Substitutions in an antibody Fv against a DUF5615 protein

The target is a DUF5615 domain-containing protein from the PVC group.

Target sequence: MSEIRLYVDEDASEGAVIVALRARGIDVVTTAETGHLGVADADQLAWATEQERVLYTFNVRDFARLHGEYLSKGLRHCGIVVLPDQHCSTREKIRRVARFIRSKTAEDMSGHMEYL

Starting Fv, numbered sequentially along each chain: VH: EVQLVESGGGLVQPGGSLRLSCAASGFIFSVKNMNWVRQAPGKGLEWVGEIKSRLYRGTTHYAESVKGRFTISRDDSKNSLYLQMNSLKTEDTAVYYCARQRRRYDTRGNKLLFIDPWGQGTTVTVSS VL: DIVMTQTPLSLSVTPGQPASISCKSSQSLLSSNGNSRLNWVLQKPGQSPQRLIYEASNRASGVPDRFSGSGSGTDFTLKISRVEAEDVGVYYCMQLYSNITFGQGTKLEIK

Modelled complex:
């Protein structure tokens, strides 16, 4: 059983959220830190998967489409977690992500898409 | 299981050409930087060159000893890496390995770089 | 190119005794994050190279704890606390700061 490690896309990389998640011991890497700003969503998911990280995003539509493509091709990603209500408070985002991390394993997320 | 399998080695005369292939499996090839490394008989390892993933526009770099004569390419749809070798010299006689560069991050976000795995190699002999 | 210099180039060791290999780079391998871009690989007789130590001091998965790496910047050391017969082969330091370059290799033999 492995702990979830996050890869956070550009829009979800809110500074206060990232700092707080790391302070809680959550393994987080952002697109900015990897130098992948502006990279297509499909390549972001492929990169996250190679890194064995769950992709955290606000972008429901595009990543639901990519998830469906992976399923139709018999491919596996390492997980997608989506926060559809991106306008909730910083504190609420931290709480939801932290609760998610405590409730799931990396193995649970293989090939799965979860909504926070 | 992660595998890299080189092929295309053989005997060739000086001035000739040869194309090596490396078939990759068990990982997402399209986002990985890849390398060629060679080893002359009884000698140490020598880097030949690299090709970066499409996240870095497939940029290539070469060792000075092969620059202008060798070309590295990749086909991400076939999970394949290639080395086109032209104007071959007897000094190019070696076992040629392909190798995958890996990038990981520790819990503080620091980048960790290493090479893993290495293929089994394919032998190129350049002689008259 | 960054020149990597290994010493010694050959080492003959009685089983159970320690071994130490030095690697020096012509310029610093420190990244902006403070990690040194230095790897050690082992090539056993008749085999392709295999990963041993990465980022100067981290053992790769499956590598026995009798292997340790140390150093930073330009000066690096690989140590084997007690050499075993399976440790024979050629040890290379390899830098990943710029284009890859290797040390000359250190051949380890059992006396």
């Amino acid at each position: 059983m492995s702990e979830i490690r996050l890869y956070v896309d550009e829009d979800a990389s809110e500074g206060a959220v990232i700092v707080a998640l790391r302070a809680r011991g959550i393994d987080v890497v952002t697109t900015a830190e990897t130098g992948h700003l502006g990279v297509a969503d499909a390549d972001q998911l492929a990169w996250a998967t190679e890194q064995e990280r769950v992709l955290y995003t606000f972008n429901v539509r595009d990543f639901a489409r990519l998830h469906g493509e992976y399923l139709s091709k018999g491919l596996r990603h390492c997980g997608i977690v989506v926060l559809p209500d991106q306008h909730c408070s910083t504190r609420e985002k931290i709480r939801r992500v932290a609760r998610f991390i405590r409730s799931k394993t990396a193995e649970d997320m293989s090939g799965h898409m979860e909504y926070l | 299981e992660v595998q890299l399998v080189e092929s295309g080695g053989g005997l060739v005369q000086p001035g000739g050409s040869l194309r090596l292939s490396c078939a990759a499996s068990g990982f997402i090839f399209s986002v990985k930087n890849m390398n060629w490394v060679r080893q002359a008989p009884g000698k140490g390892l020598e880097w030949v060159g690299e090709i970066k993933s499409r996240l870095y526009r497939g940029t290539t770099h070469y060792a000075e000893s092969v620059k202008g004569r060798f070309t590295i390419s990749r086909d991400d749809s076939k999970n394949s890496l290639y080395l086109q070798m032209n104007s071959l010299k007897t000094e190019d006689t070696a076992v040629y390995y392909c190798a995958r560069q890996r990038r990981r991050y520790d819990t503080r976000g620091n980048k960790l770089l290493f090479i893993d795995p290495w293929g089994q190699g394919t032998t190129v002999t350049v002689s008259s | 190119d960054i020149v990597m210099t290994q010493t010694p180039l050959s080492l003959s060791v009685t089983p159970g005794q320690p071994a130490s290999i030095s690697c020096k780079s012509s310029q610093s391998l420190l990244s902006s994050n403070g990690n040194s871009r230095l790897n050690w690989v082992l090539q056993k007789p008749g085999q392709s190279p295999q990963r041993l130590i990465y980022e100067a001091s981290n053992r790769a998965s499956g590598v026995p704890d009798r292997f340790s790496g140390s150093g930073s910047g330009t000066d690096f050391t690989l140590k084997i606390s007690r050499v075993e017969a399976e440790d024979v082969g050629v040890y290379y330091c390899m830098q990943l700061y710029s284009n890859i370059t290797f040390g000359q290799g250190t051949k380890l033999e059992i006396k």

All structures and binding effects described here come from computed predictions, not from measurements.

The substitution heavy I28G, in CDR-H1, seems to hurt predicted binding badly. The isoleucine rests against target A46 and T49, whereas the glycine variant cannot be placed reliably on the target. Glycine has no side chain to cover this helical surface and may also loosen the loop. The starting Fv remains the working design.

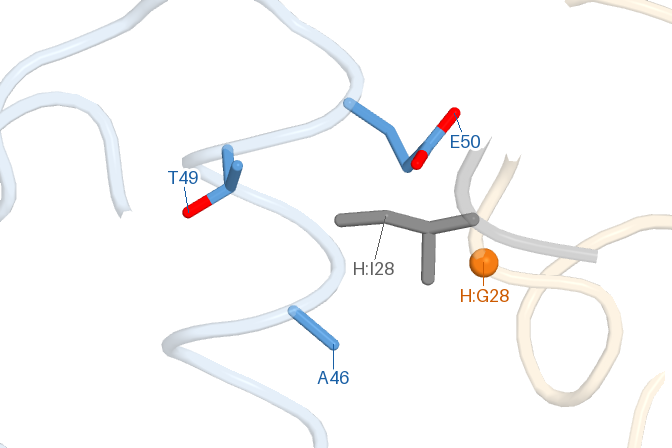
Heavy I28G is shown near target A46, T49 and E50, with the old side chain gray, the new residue orange and target residues blue. Only one of the repeated predictions is pictured each time, with dashes for its possible hydrogen bonds; the description keeps to bonds found in a majority of the models.

It would seem that heavy R104K, in CDR-H3, leaves predicted affinity far lower. The arginine, although near the positive target R5, forms a salt bridge with target E50, hydrogen bonds to its backbone and lies against target Q51. Lysine yields no dependable model of the complex. Since it keeps the charge, arginine's reach or hydrogen bonding may be what matters, and heavy R104 stays.

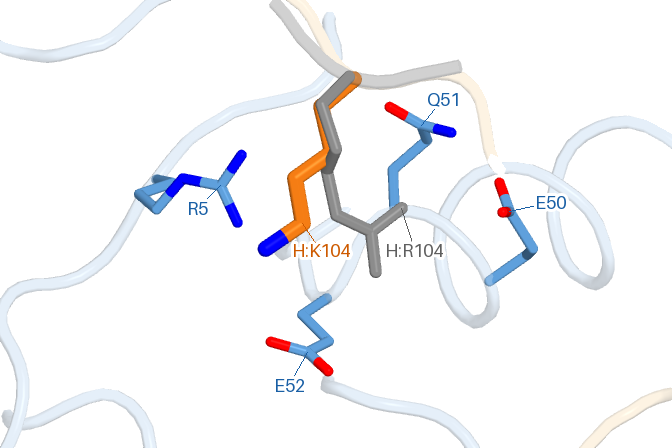
Heavy R104K is shown with target R5, E50, Q51 and E52.

If heavy R103H is made, the Fv is expected to bind much worse. This CDR-H3 arginine hydrogen bonds to target H36 and the backbone of target T34, leans on target W47, and bonds to target Q51 through its own backbone. With histidine the binding geometry is uncertain. A short, rigid ring may fit poorly here, and it is not kept.

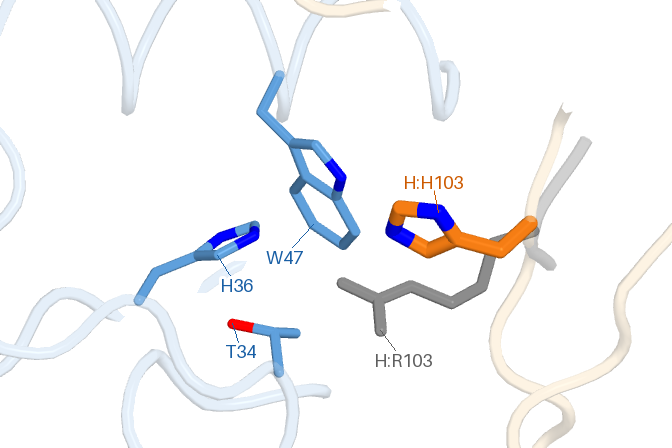
Heavy R103H is shown with target T34, H36 and W47.

Heavy Y105I, in the same loop, seems to hurt predicted binding. Tyrosine covers target V29 and T34, while the isoleucine variant has no well-defined placement. Isoleucine is hydrophobic, but its branched shape probably cannot stand in for a flat ring. The working design is unchanged.

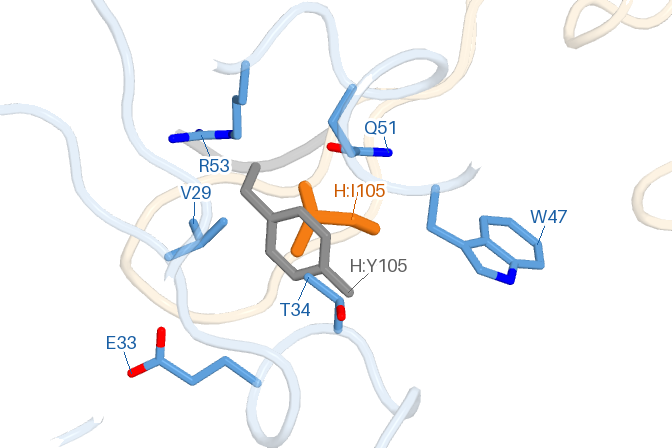
Heavy Y105I is shown with target residues including V29, T34 and W47.

Heavy Y105F appears to leave the computed affinity of the starting Fv far lower, and it is set aside. The model is too uncertain to say whether the ring still meets target V29 and T34. Only a hydroxyl is removed, and no hydrogen bond is seen for it, so the contacts do not explain the loss.

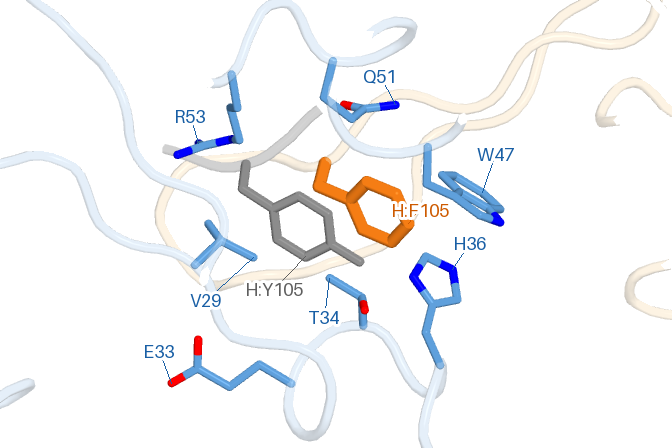
Heavy Y105F is shown with target residues including V29, T34 and H36.

With heavy I28R, the Fv is predicted to bind much worse. The isoleucine's contacts with target A46 and T49 give way to a complex that cannot be modelled with confidence. Taken with the glycine variant, this suggests that the spot suits a compact nonpolar side chain, and isoleucine stays.

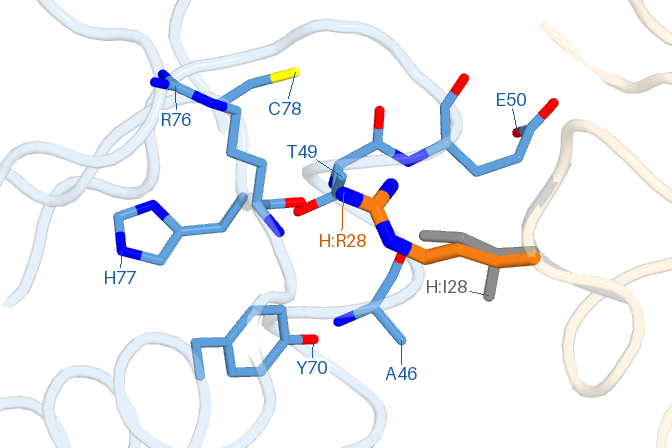
Heavy I28R is laid onto the earlier design's pose, near target A46, T49 and E50.

Heavy R103E seems to help predicted binding. Glutamate keeps the contact with target W47 and the backbone hydrogen bond to target Q51, but gives up the bonds to target T34 and H36. Heavy R104 also loses its bond to the backbone of target E50. These losses do not explain a gain, though an acid may ease repulsion in an arginine-rich loop while staying more flexible than histidine. This variant becomes the working design.

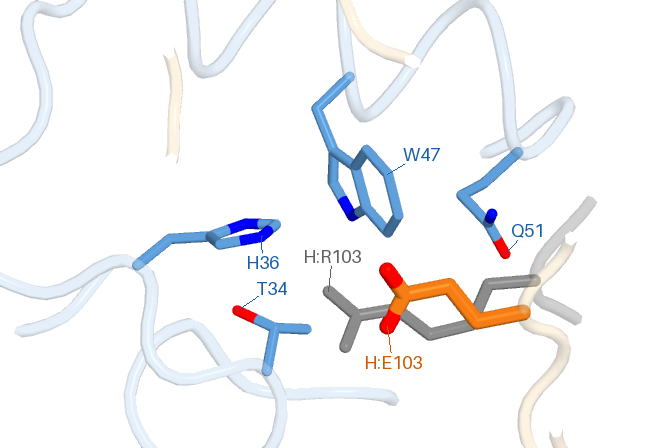
Heavy R103E is shown with target T34, H36, W47 and Q51.

It would seem that heavy Y105Q leaves modelled affinity far lower. The tyrosine now touches target W47 as well as V29 and T34, and glutamine gives no trustworthy arrangement. A flexible polar amide is probably a poor cover for this largely nonpolar patch, so tyrosine is retained.

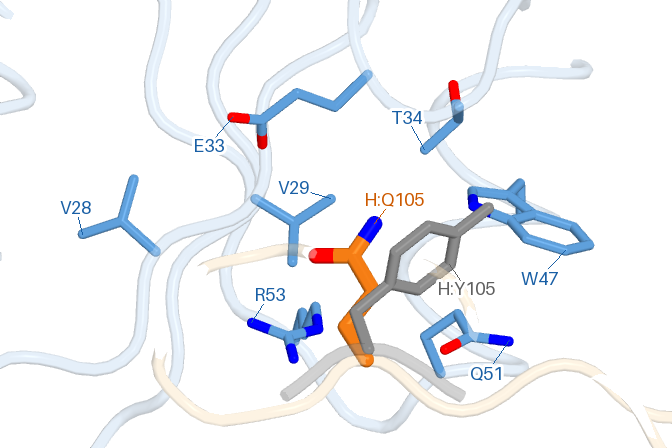
Heavy Y105Q is laid onto the earlier design's pose, near target V29, T34 and W47.

If heavy S30M is made in CDR-H1, the Fv is expected to bind better. Serine has no consistent partner, while the longer methionine just grazes target D43 and A46. In CDR-H2, heavy Y56 gains contact with target G35, and heavy R57 with target L37. The benefit may therefore come from a small shift in fit as much as from methionine itself. The substitution joins the working design.

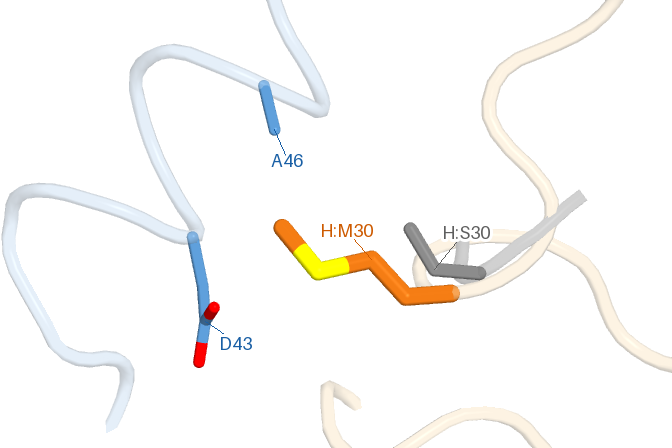
Heavy S30M is shown with target D43 and A46.

Heavy R102D, in CDR-H3, seems to help predicted binding. The arginine has no lasting contact, and the aspartate sits near target E50, a charge of the same sign. Both CDR-H2 contacts just gained disappear, along with a backbone hydrogen bond between heavy L55 and target L37. The contacts do not account for the result, although charge balance within the loop is again a possibility. The aspartate is carried forward.

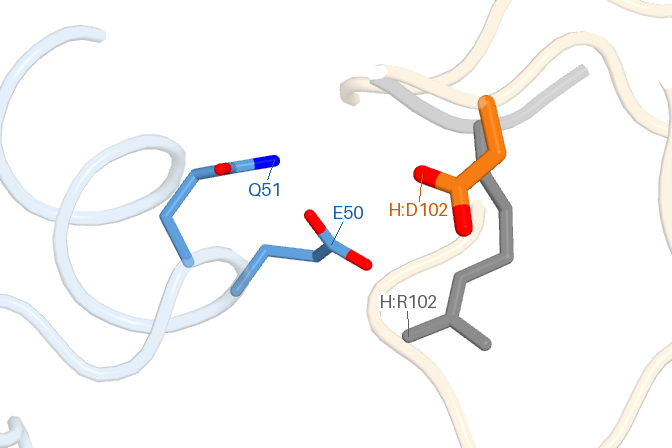
Heavy R102D is shown with target E50 and Q51.

Heavy R54W, in CDR-H2, appears to leave computed affinity far lower. Arginine lies against target D43 and forms a salt bridge with it, whereas the tryptophan variant has no reliable placement. A bulky neutral ring cannot replace that charge pairing, which is the likely cause. Heavy R54 stays.

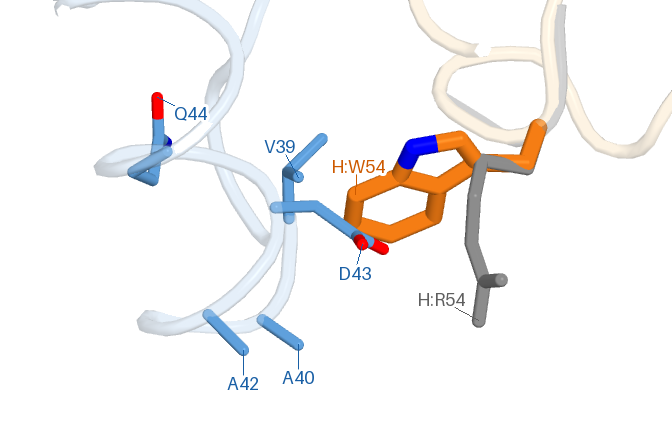
Heavy R54W is laid onto the earlier design's pose, near target V39, D43 and Q44.

If heavy Y105F is made in the present working design, the Fv is predicted to bind about equally well. Phenylalanine covers target V29, T34 and W47 as tyrosine does, and hydrogen bonds appear between heavy E103 and target W47 and between heavy K111 and the backbone of target T34. Tyrosine is kept. The same substitution is very costly in the starting Fv, so tolerance at this position seems to depend on the rest of the sequence.

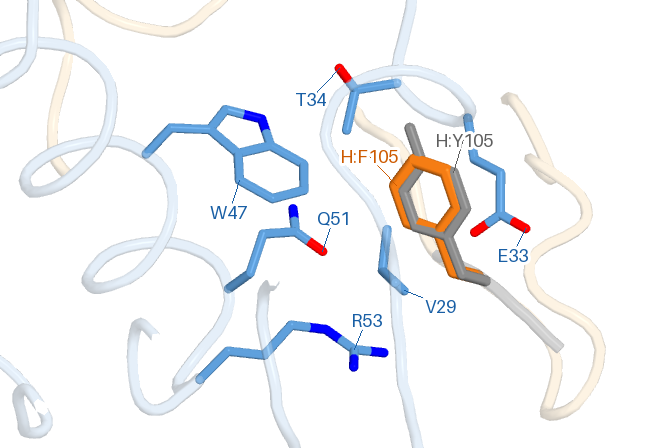
Heavy Y105F is shown with target residues including V29, T34 and W47.

Heavy E103Q seems to hurt predicted binding. The backbone hydrogen bond to target Q51 survives, but the contact with target W47 is lost. Glutamine is almost the same shape as glutamate, so the comparison suggests that the negative charge itself is useful, perhaps in positioning the loop. Glutamate remains.

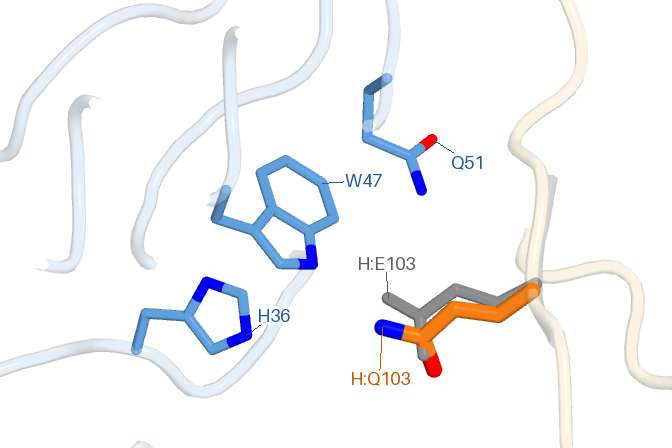
Heavy E103Q is shown with target H36, W47 and Q51.

It would seem that heavy G109D, in CDR-H3, leaves predicted affinity far lower. Glycine only brushes target R22, V28 and E33, whereas aspartate presses against the negative target E33. Repulsion, crowding or a change in loop shape probably outweighs two additions, a hydrogen bond between heavy E103 and target W47 and a salt bridge between heavy R104 and target E50. The working design keeps glycine.

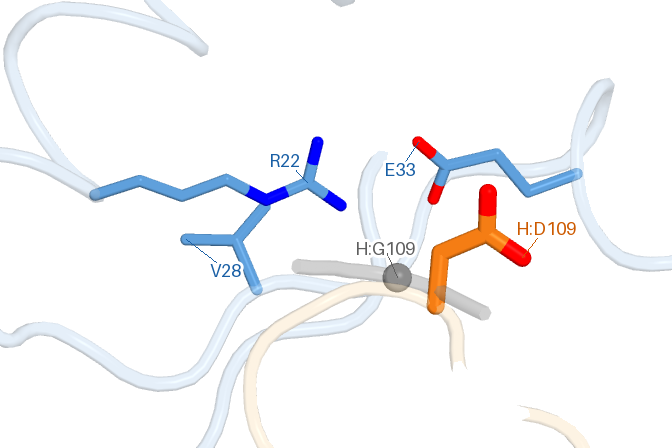
Heavy G109D is shown with target R22, V28 and E33.

With heavy R100Y, near the base of CDR-H3, the Fv is expected to bind worse. Arginine forms a salt bridge with target E50, while tyrosine finds no regular partner. The backbone of heavy I28 gains a hydrogen bond to target E50, and heavy D102 is no longer close to that acid, but apparently neither makes up for the lost pairing. Arginine is retained.

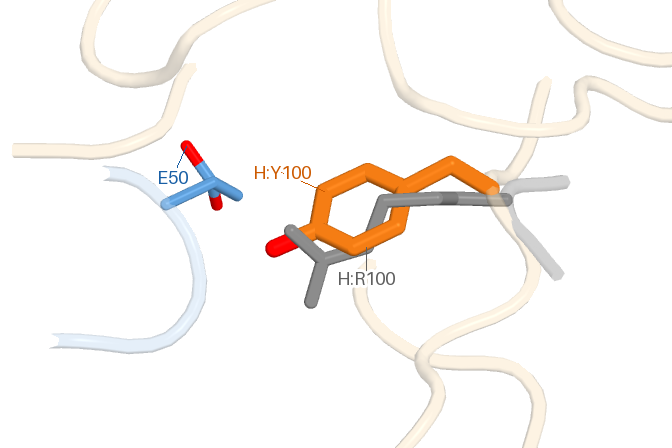
Heavy R100Y is shown with target E50.

Heavy L55I, in CDR-H2, seems not to matter for predicted binding. Both side chains sit against target H36, V39 and W47, which suggests that this patch accepts either branching pattern in a nonpolar residue of this size. Leucine stays.

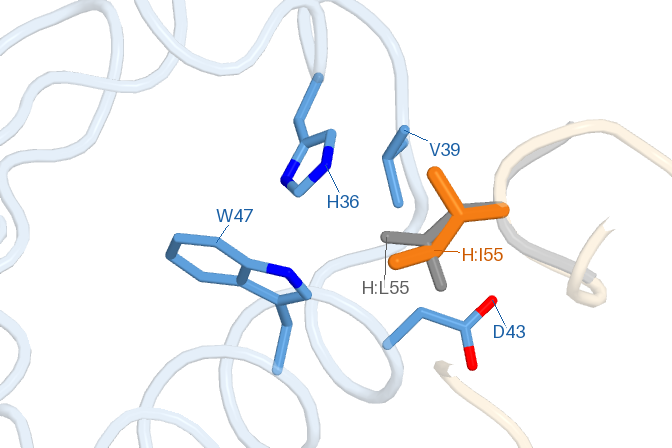
Heavy L55I is shown with target H36, V39, D43 and W47.

Light A60F, in CDR-L2, appears to leave computed affinity about where it was. Neither alanine nor phenylalanine engages the target consistently, so the extra bulk probably has nothing to act on. A salt bridge appears between heavy R104 and target E50 without evident benefit, and the substitution is not adopted.

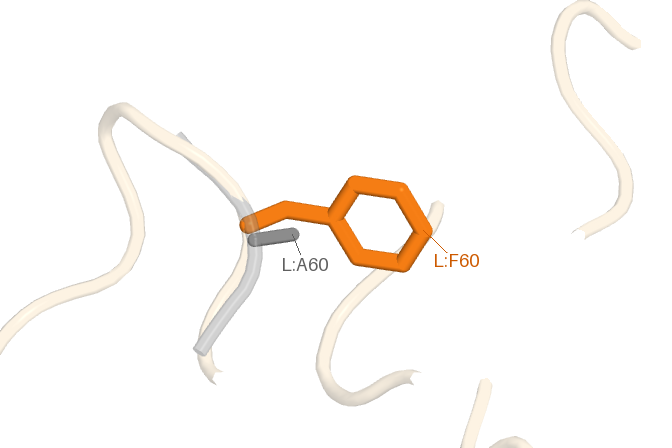
Light A60F is shown, with no target residue close enough to draw.

The best design of the series is heavy S30M + R102D + R103E, which is predicted to bind far better than the starting Fv and has a confidently modelled interface.

Final Fv: VH: EVQLVESGGGLVQPGGSLRLSCAASGFIFMVKNMNWVRQAPGKGLEWVGEIKSRLYRGTTHYAESVKGRFTISRDDSKNSLYLQMNSLKTEDTAVYYCARQDERYDTRGNKLLFIDPWGQGTTVTVSS VL: DIVMTQTPLSLSVTPGQPASISCKSSQSLLSSNGNSRLNWVLQKPGQSPQRLIYEASNRASGVPDRFSGSGSGTDFTLKISRVEAEDVGVYYCMQLYSNITFGQGTKLEIK

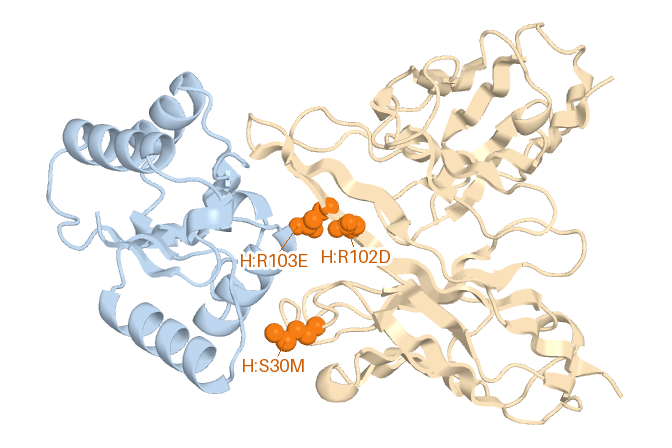
The whole final complex is shown with the target pale blue, the binder pale orange and the side chains that differ from the start as orange spheres.

The predictions favor an interface carried by the heavy-chain loops, with positive side chains placed against the target's helical acids. Heavy R54 pairs with target D43, and heavy K32 and R100 with target E50. Around these they favor compact nonpolar residues: heavy I28 against target T49 and E50, heavy V31 (never varied) against target A46, W47 and E50, and leucine or isoleucine at heavy 55 against target H36, V39 and W47. Methionine is preferred to serine at heavy 30.

In CDR-H3 they favor aspartate at heavy 102, glutamate at heavy 103 beside target W47 and Q51, and an aromatic ring at heavy 105 over target V29, T34 and W47, with tyrosine the safer choice across backgrounds. Arginine is preferred to lysine at heavy 104, at least in the starting Fv. The predictions argue against glycine or arginine at heavy 28, aromatic replacements for the salt-bridging heavy R54 and R100, loss of the ring at heavy 105, and an acid at heavy 109 facing target E33.